Mutational analysis of a nanobody designed against ClpS

The starting design was a 120-residue nanobody (VHH) modelled against ClpS, the bacterial ATP-dependent Clp protease adapter protein, which it met through its CDR1 and CDR3 loops.

Starting design: EVQLVESGGGLVQPGGSLRLSCAASGFFFRFSWMHWVRQAPGKGLEWIGRIDPDGDTDYAPSLKSLVTISRDNSKNTLYLQMNSLRAEDTATYYCVREIFRLRGPNSYHWGQGTTVTVSS

Target: MSKEQTGRESGIGLAERKHLSPPRKYGVFLLNDDYTTMDFVVGVLTEIFLLAEEKAHAIMLLVHHEGKGLCGVYSRDVAQSKQQKVLDRARQEGHPLQCILEEM

A model of the two together, with the target as the first chain:
């Protein structure tokens, strides 16, 4: 008598639960460009990401010097919401600022 | 909206002293590079000097011993102290903010100016 018949019902269910992963986190990044003002970037970081002015300025300098800067790490839905707020604000004020998500 | 409002101009006698103020709003003054520029009647623009966010200054050589630029980041205010004033210091004085882009060339935002007249 094969053990496959008795293990099929319980073994498959247990294996599926063992592969559950915690929710993914996403970093929200601002990218460098030729036209966006440094003050606009600091404004985005303070108003949308609620960062202190000194930290916001430091991240703006990373965008300037390194090509991108991390604004924060969030769940997927929150990261997408933050990204959309940045893009909407940038286009409303005439800035080409790019904002991307990266899985962390 | 960015605003730069100069004040403290007026009539002053030769040999006097005067402090001009520039009230700033609508940007992060603490991180700004600021300039003073003047224009005497019928003359071109003359750069006076600049101050960086940390308070480091640079002046036109001809004015270095006569002027002092300072800032008060808690009040978002830029100052120009002028001493030993002469008739040639009669001018409109402008507060100027340097605007930095992430990579592109800088631009400048000018205040409306305040007029100083040095006359007996």
């Amino acid at each position: 008598m094969s053990k496959e018949q008795t293990g099929r019902e319980s073994g498959i269910g247990l294996a599926e639960r063992k592969h559950l992963s915690p929710p993914r986190k996403y970093g929200v990044f601002l990218l460098n460009d030729d036209y966006t003002t440094m003050d606009f970037v600091v404004g985005v970081l303070t108003e949308i990401f609620l960062l202190a002015e000194e930290k916001a300025h430091a991240i703006m300098l990373l965008v300037h010097h390194e090509g991108k800067g991390l604004c924060g790490v969030y769940s997927r839905d929150v990261a997408q919401s933050k990204q959309q707020k940045v893009l909407d604000r940038a286009r409303q004020e005439g800035h080409p600022l790019q904002c991307i998500l990266e899985e962390m | 909206e960015v605003q730069l409002v100069e004040s403290g101009g007026g009539l002053v006698q030769p040999g006097g002293s005067l402090r001009l103020s520039c009230a700033a709003s609508g940007f992060f003054f603490r991180f700004s590079w600021m300039h003073w520029v003047r224009q005497a009647p019928g003359k071109g623009l003359e750069w006076i000097g600049r101050i960086d966010p940390d308070g480091d200054t640079d002046y036109a050589p001809s004015l270095k011993s006569l002027v002092t630029i300072s800032r008060d980041n808690s009040k978002n205010t830029l100052y120009l102290q002028m001493n030993s004033l002469r008739a040639e210091d009669t001018a409109t004085y402008y507060c100027v903010r340097e605007i930095f882009r992430l990579r592109g060339p800088n631009s400048y935002h000018w205040g409306q100016g305040t007029t100083v007249t040095v006359s007996s």

In CDR3 (numbered sequentially, without an antibody scheme), binder residues Phe100 to Gly104 ran alongside target Asp33 to Met38, held by backbone hydrogen bonds. Binder Leu102 nestled among target Asn32, Asp33, Thr36, Val41, Val63 and His64, while binder Arg97 and Arg103 formed salt bridges with target Asp39 and Asp34, respectively. In CDR1, Phe28 lay against target Asp39, Val42, Gly43 and Glu53, and Phe31 against target Glu53 and His57. All structures and binding outcomes described here were computed, and none was measured.

Variant 1. Mutating phenylalanine 27 to tyrosine and phenylalanine 31 to methionine left predicted binding about steady, and the starting sequence remained the working design. Binder residue 27 only grazed target Asp39 in either form. Residue 31 moved from target Glu53 and His57 to Asp39 and Val42, while binder Phe28 shifted toward target Phe40 and Glu47, suggesting an exchange of comparable packing arrangements.

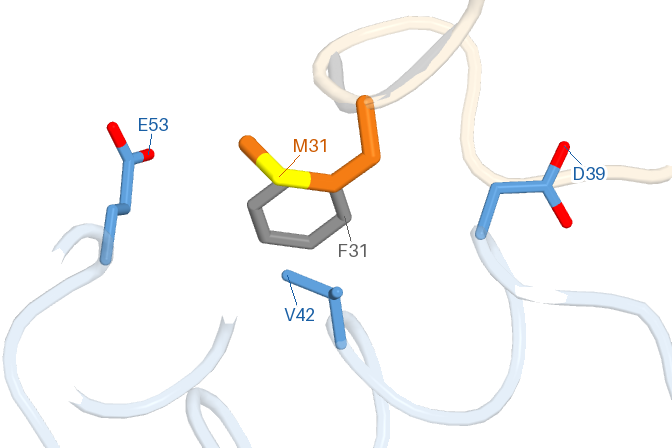
Phenylalanine 31 (gray) to methionine (orange), with target Asp39, Val42 and Glu53 (blue) and the old binder overlaid on the new pose. Dashes in these pictures mark polar contacts in a single prediction; the text counts only contacts that most of the models share.

Variant 2. With phenylalanine 100 to glutamate and leucine 102 to asparagine, predicted affinity fell sharply. Binder Phe100 had rested on target Met38, and Leu102 had reached target Val41 and Val63. The variant could not be placed reliably, plausibly because polar side chains suit these nonpolar partners poorly.

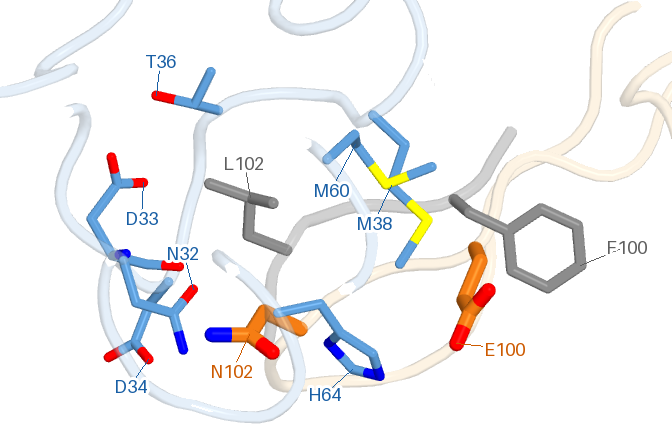
Leucine 102 to asparagine and phenylalanine 100 to glutamate, overlaid on the earlier pose with target Asn32, Asp33, Asp34, Thr36, Met38, Met60 and His64.

Variant 3. Binding after mutation of phenylalanine 31 to histidine and tyrosine 108 to phenylalanine was predicted to improve, and this became the working design. Binder His31 kept contact with target Glu53, left His57 for Asp39 and Val42, and hydrogen-bonded to Thr46, which a phenyl ring cannot do. Binder Phe28 exchanged target Val42 and Glu53 for Phe40, Glu47 and Arg89. Residue 108 made no persistent contact in either form, although its contribution could not be separated.

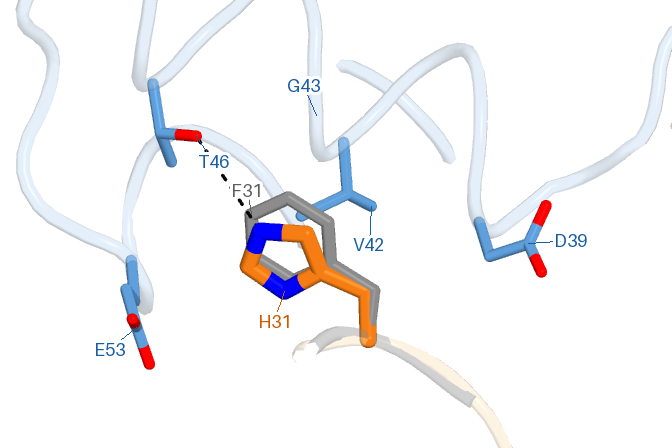
Phenylalanine 31 to histidine, with target Asp39, Val42, Gly43, Thr46 and Glu53 and the old binder overlaid on the new pose.

Variant 4. The variant combining histidine 31 to phenylalanine with arginine 101 to alanine was expected to bind far more weakly than the working design. Binder His31 had hydrogen-bonded to target Thr46, and Arg101 had lain against target Tyr35 and bonded to its backbone. Neither new side chain could form such bonds, but no dependable pose emerged to show which loss mattered.

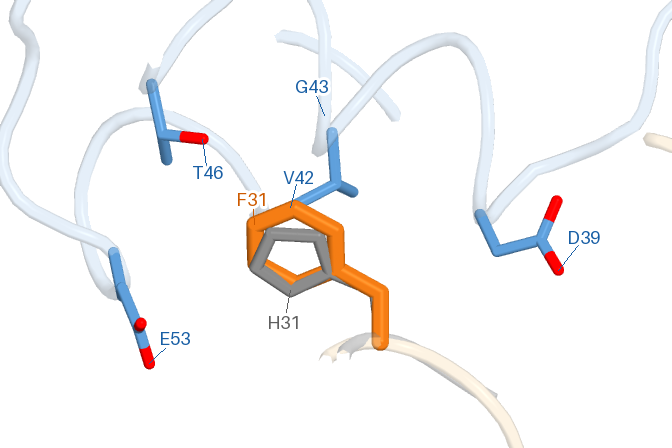
Histidine 31 to phenylalanine, overlaid on the earlier pose with target Asp39, Val42, Gly43, Thr46 and Glu53.

Variant 5. For phenylalanine 28 to serine with histidine 31 to phenylalanine, the computed verdict was much worse binding. Binder residue 28 traded its packing against target Phe40, Gly43, Glu47 and Arg89 for a hydrogen bond to Glu53. Residue 31 left target Asp39, Val42 and Thr46 and settled on Glu53, Glu54 and His57. A small hydroxyl group probably could not compensate for the surface an aromatic ring had covered.

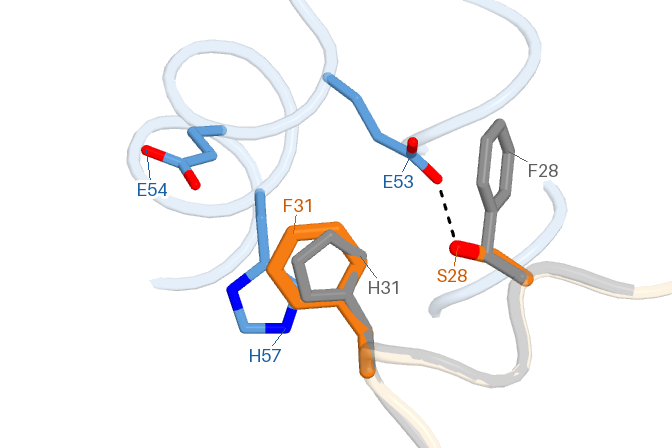
Histidine 31 to phenylalanine and phenylalanine 28 to serine, with target Glu53, Glu54 and His57 and the old binder overlaid on the new pose.

Variant 6. With phenylalanine 28 to histidine and histidine 31 to tyrosine, modelled affinity dropped steeply, and the binder's placement became uncertain. Histidine may have been too polar to replace the binder's phenyl ring beside target Phe40, and tyrosine may have been too long for the site near target Thr46.

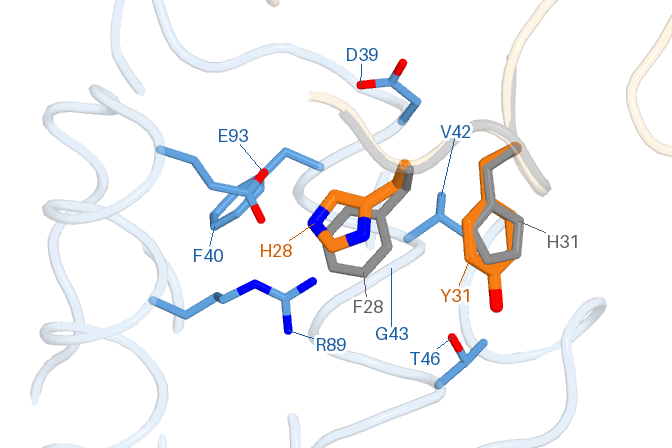
Phenylalanine 28 to histidine and histidine 31 to tyrosine, overlaid on the earlier pose with target Asp39, Phe40, Val42, Gly43, Thr46, Arg89 and Glu93.

Variant 7. Predicted binding after mutation of phenylalanine 28 to valine and arginine 101 to asparagine was greatly reduced, with no trustworthy pose. Both replacements were shorter, so valine, though hydrophobic, may not have spanned target Phe40 and Gly43, and asparagine may have fallen short of the target Tyr35 backbone.

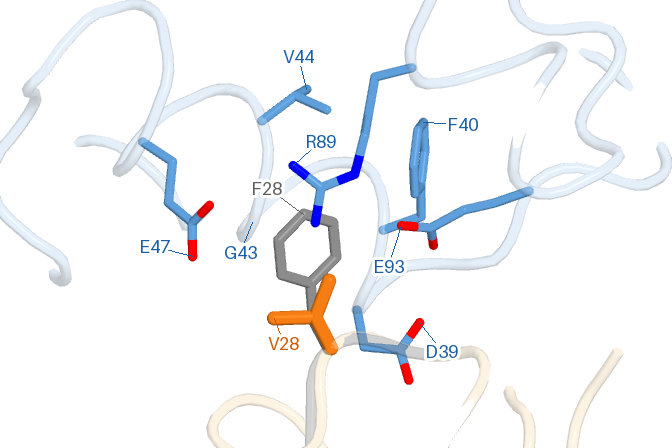
Phenylalanine 28 to valine, overlaid on the earlier pose with target Asp39, Phe40, Gly43, Val44, Glu47, Arg89 and Glu93.

Variant 8. The variant carrying serine 32 to histidine and arginine 103 to serine was predicted to bind much more weakly than the working design. Its position on the target was unresolved. Serine could not reproduce the salt bridge from binder Arg103 to target Asp34, a likely cost, although added bulk at binder residue 32, which had only brushed target Asp39, might also have contributed.

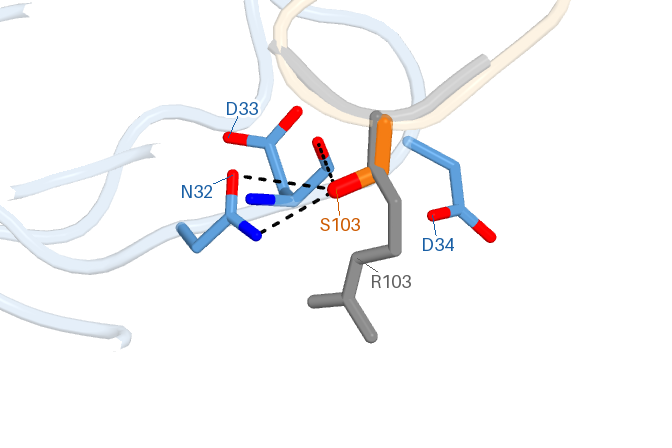
Arginine 103 to serine, with target Asn32, Asp33 and Asp34.

Variant 9. For histidine 31 to phenylalanine with asparagine 106 to serine, the computed verdict was improved binding, and both mutations entered the working design. Binder Phe31 kept the histidine's contacts with target Asp39, Val42 and Glu53, added Gly43, and packed against Thr46 in place of the hydrogen bond. Residue 106 had no lasting contact before or after. The bond to Thr46 thus appeared dispensable, which pointed to the mutations at 101 and 28 as the likelier liabilities in variants 4 and 5.

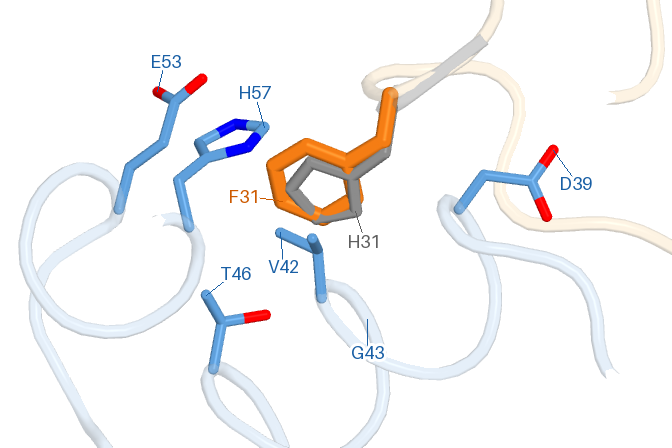
Histidine 31 to phenylalanine, with target Asp39, Val42, Gly43, Thr46, Glu53 and His57.

Variant 10. With glycine 26 to glutamate and phenylalanine 100 to serine, expected affinity fell a long way, and no reliable complex was obtained. Binder Phe100 had engaged target Met38 through both packing and a backbone hydrogen bond, and serine offered little nonpolar surface. Binder Gly26 had skimmed target Glu93, so a glutamate there may also have been repelled.

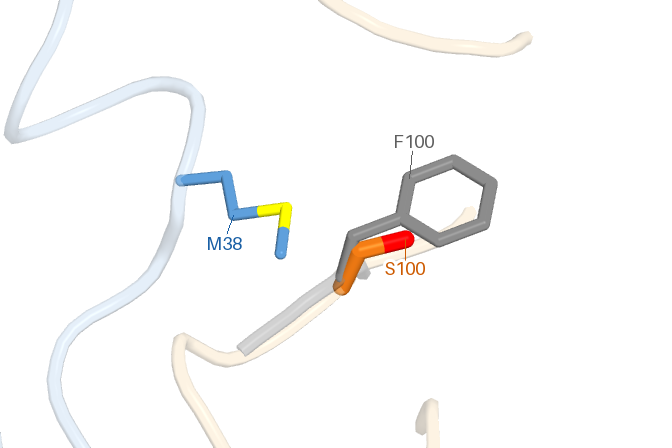
Phenylalanine 100 to serine, with target Met38.

Variant 11. Modelled binding after mutation of serine 32 to alanine and arginine 101 to alanine was much reduced. Binder Ala101 still touched target Tyr35 but lost the hydrogen bond to its backbone, and residue 32 lost its marginal contact with target Asp39. Binder Phe28 shifted, and Arg30 gained a salt bridge to target Glu54. Together with variants 4 and 7, this suggested a need for arginine's reach and hydrogen-bond donors at 101.

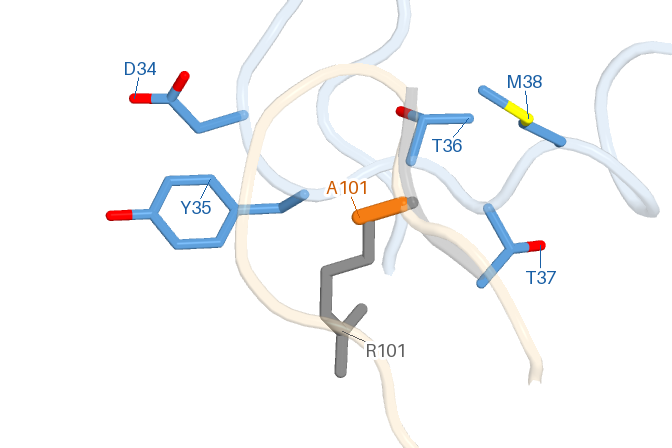
Arginine 101 to alanine, with target Asp34, Tyr35, Thr36, Thr37 and Met38.

Variant 12. The variant pairing phenylalanine 28 to asparagine with phenylalanine 100 to threonine was expected to show far weaker binding than the working design. Binder Phe28 had covered target Phe40, Gly43, Val44, Glu47 and Arg89, whereas Asn28 made only glancing contacts. Binder Phe31 also lost target Gly43 and Thr46, and Ile99 lost target Thr37. Because Thr100 retained both the backbone bond and the packing with target Met38, the missing ring at 28 seemed the likelier cause.

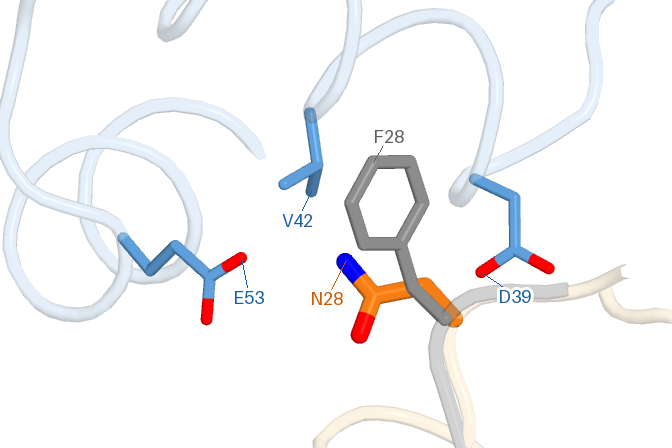
Phenylalanine 28 to asparagine, with target Asp39, Val42 and Glu53 and the old binder overlaid on the new pose.

Variant 13. Mutating phenylalanine 27 to glutamate and phenylalanine 31 to tyrosine worsened predicted binding severely and left the pose undetermined. Binder Phe27 had lain at the edge of target Asp39 and Glu93, where a negative charge was probably unwelcome. The added hydroxyl at 31 may also have disturbed packing against target Val42, Gly43 and Thr46.

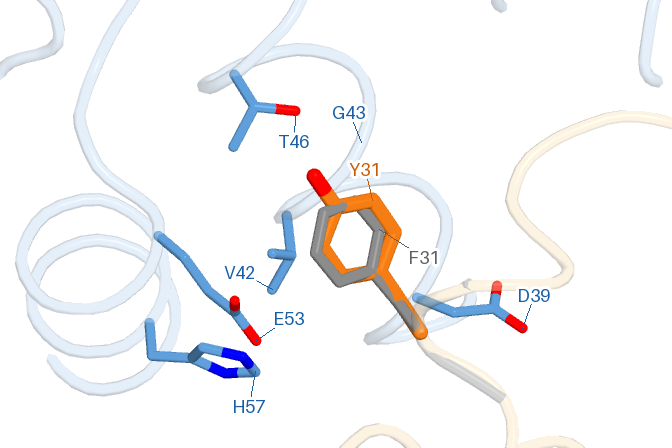
Phenylalanine 31 to tyrosine, overlaid on the earlier pose with target Asp39, Val42, Gly43, Thr46, Glu53 and His57.

Variant 14. With phenylalanine 28 to aspartate and arginine 101 to methionine, computed affinity declined sharply, and the binder found no well-defined position. Aspartate put a negative charge where a ring had met target Phe40 and Glu47. Methionine kept much of arginine's length but could not donate a side-chain hydrogen bond to target Tyr35. Either mutation could have explained the loss.

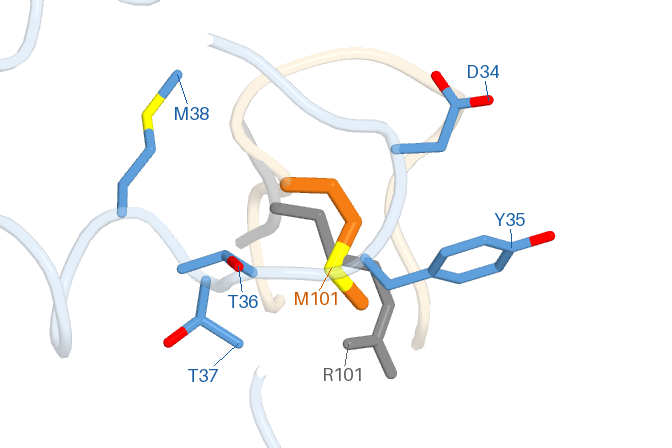
Arginine 101 to methionine, with target Asp34, Tyr35, Thr36, Thr37 and Met38.

Variant 15. Binding after mutation of phenylalanine 28 to threonine and phenylalanine 31 to histidine was predicted to be far weaker. Both phenyl rings had packed around target Gly43, whereas Thr28 held no stable contact and His31 scarcely reached target Glu53. Since His31 had packed well alongside Phe28 in variant 3, the ring at 28 may have helped to seat the whole loop.

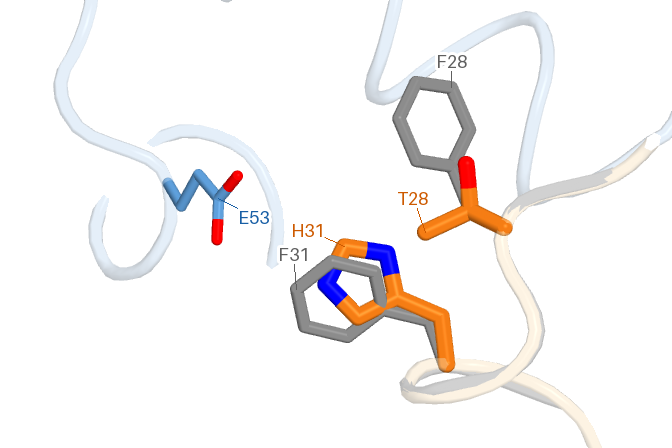
Phenylalanine 28 to threonine and phenylalanine 31 to histidine, with target Glu53 and the old binder overlaid on the new pose.

Variant 16. The variant with glutamate 98 to glutamine and serine 107 to threonine was predicted to bind far less well than the working design. Neither CDR3 position touched the target consistently before or after, yet binder Phe28 lost target Val44 and Arg89. The contacts did not readily explain so large an effect.

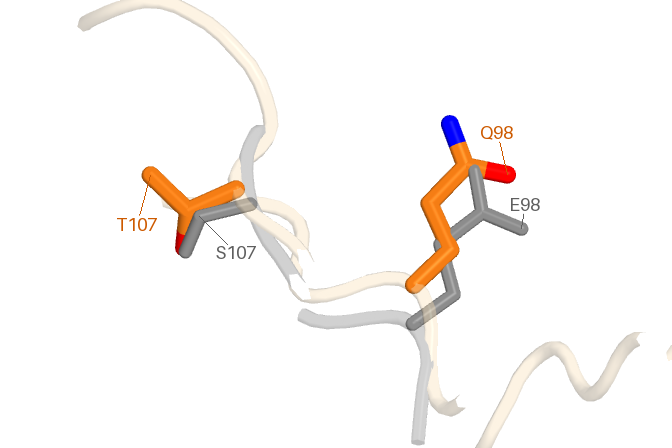
Glutamate 98 to glutamine and serine 107 to threonine, with no target residue near enough to be drawn.

Variant 17. For proline 53 to asparagine, in CDR2, with glutamate 98 to glutamine, the computed verdict was improved binding, and both were retained. Neither position engaged the target steadily in either form. Binder Phe28 left target Phe40, Val44 and Arg89 for Val42 and Glu53, and its backbone gained a hydrogen bond to target Asp39. The benefit was presumably indirect, through loop shape or reduced negative charge facing an acidic surface. Gln98 was also present in variant 16, so the accompanying mutation appeared to decide the outcome.

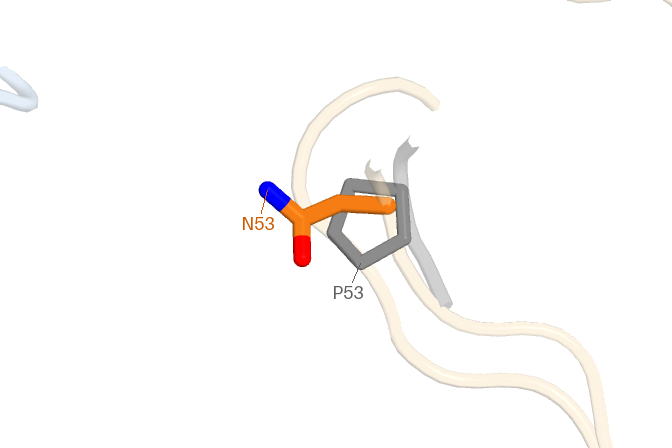
Proline 53 to asparagine, with the old binder overlaid on the new pose and no target residue near enough to be drawn.

Variant 17 was the best design overall, with a confidently modelled interface and far better predicted binding than the start. It carried proline 53 to asparagine, glutamate 98 to glutamine, asparagine 106 to serine and tyrosine 108 to phenylalanine, position 31 having returned to phenylalanine.

Final design: EVQLVESGGGLVQPGGSLRLSCAASGFFFRFSWMHWVRQAPGKGLEWIGRIDNDGDTDYAPSLKSLVTISRDNSKNTLYLQMNSLRAEDTATYYCVRQIFRLRGPSSFHWGQGTTVTVSS

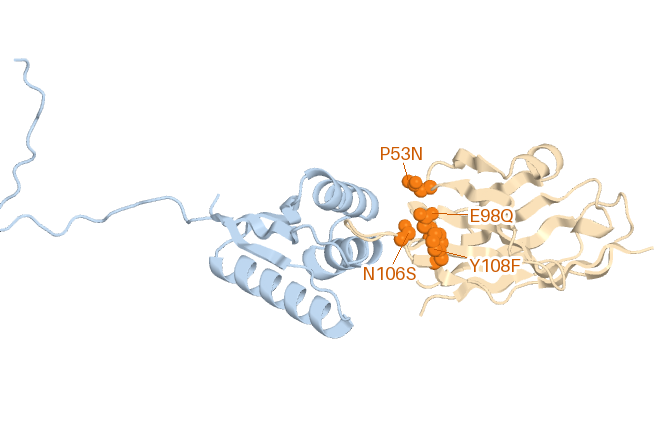
The final complex, with the target in pale blue, the binder in pale orange and side chains that differ from the start as orange spheres.

The predictions favored a binder whose CDR3 backbone paired with the target loop leading into Met38. The preferred side chains were leucine at 102 against target Val41 and Val63, phenylalanine at 100 on target Met38, and arginine at 101 reaching the target Tyr35 backbone. Positive charges complemented the acidic surroundings, with binder Arg97 at target Asp39, Arg103 at target Asp34 and, in the final design, Arg30 at target Glu53 and Glu54.

In CDR1, the predictions favored phenylalanine at 28, lying over target Gly43, where the absence of a side chain left room for a ring. Position 31 accommodated phenylalanine, histidine or methionine, whereas both variants with tyrosine there fared poorly. The retained mutations all lacked steady target contacts, which suggested preserving the contact residues and tuning those around them. Because mutations came in pairs, individual effects remained inferences. With that caveat, the predictions argued against replacing Phe28 or Arg101, removing the charge at 103, placing polar side chains at 100 or 102, or adding acidic residues near the target's own carboxylates.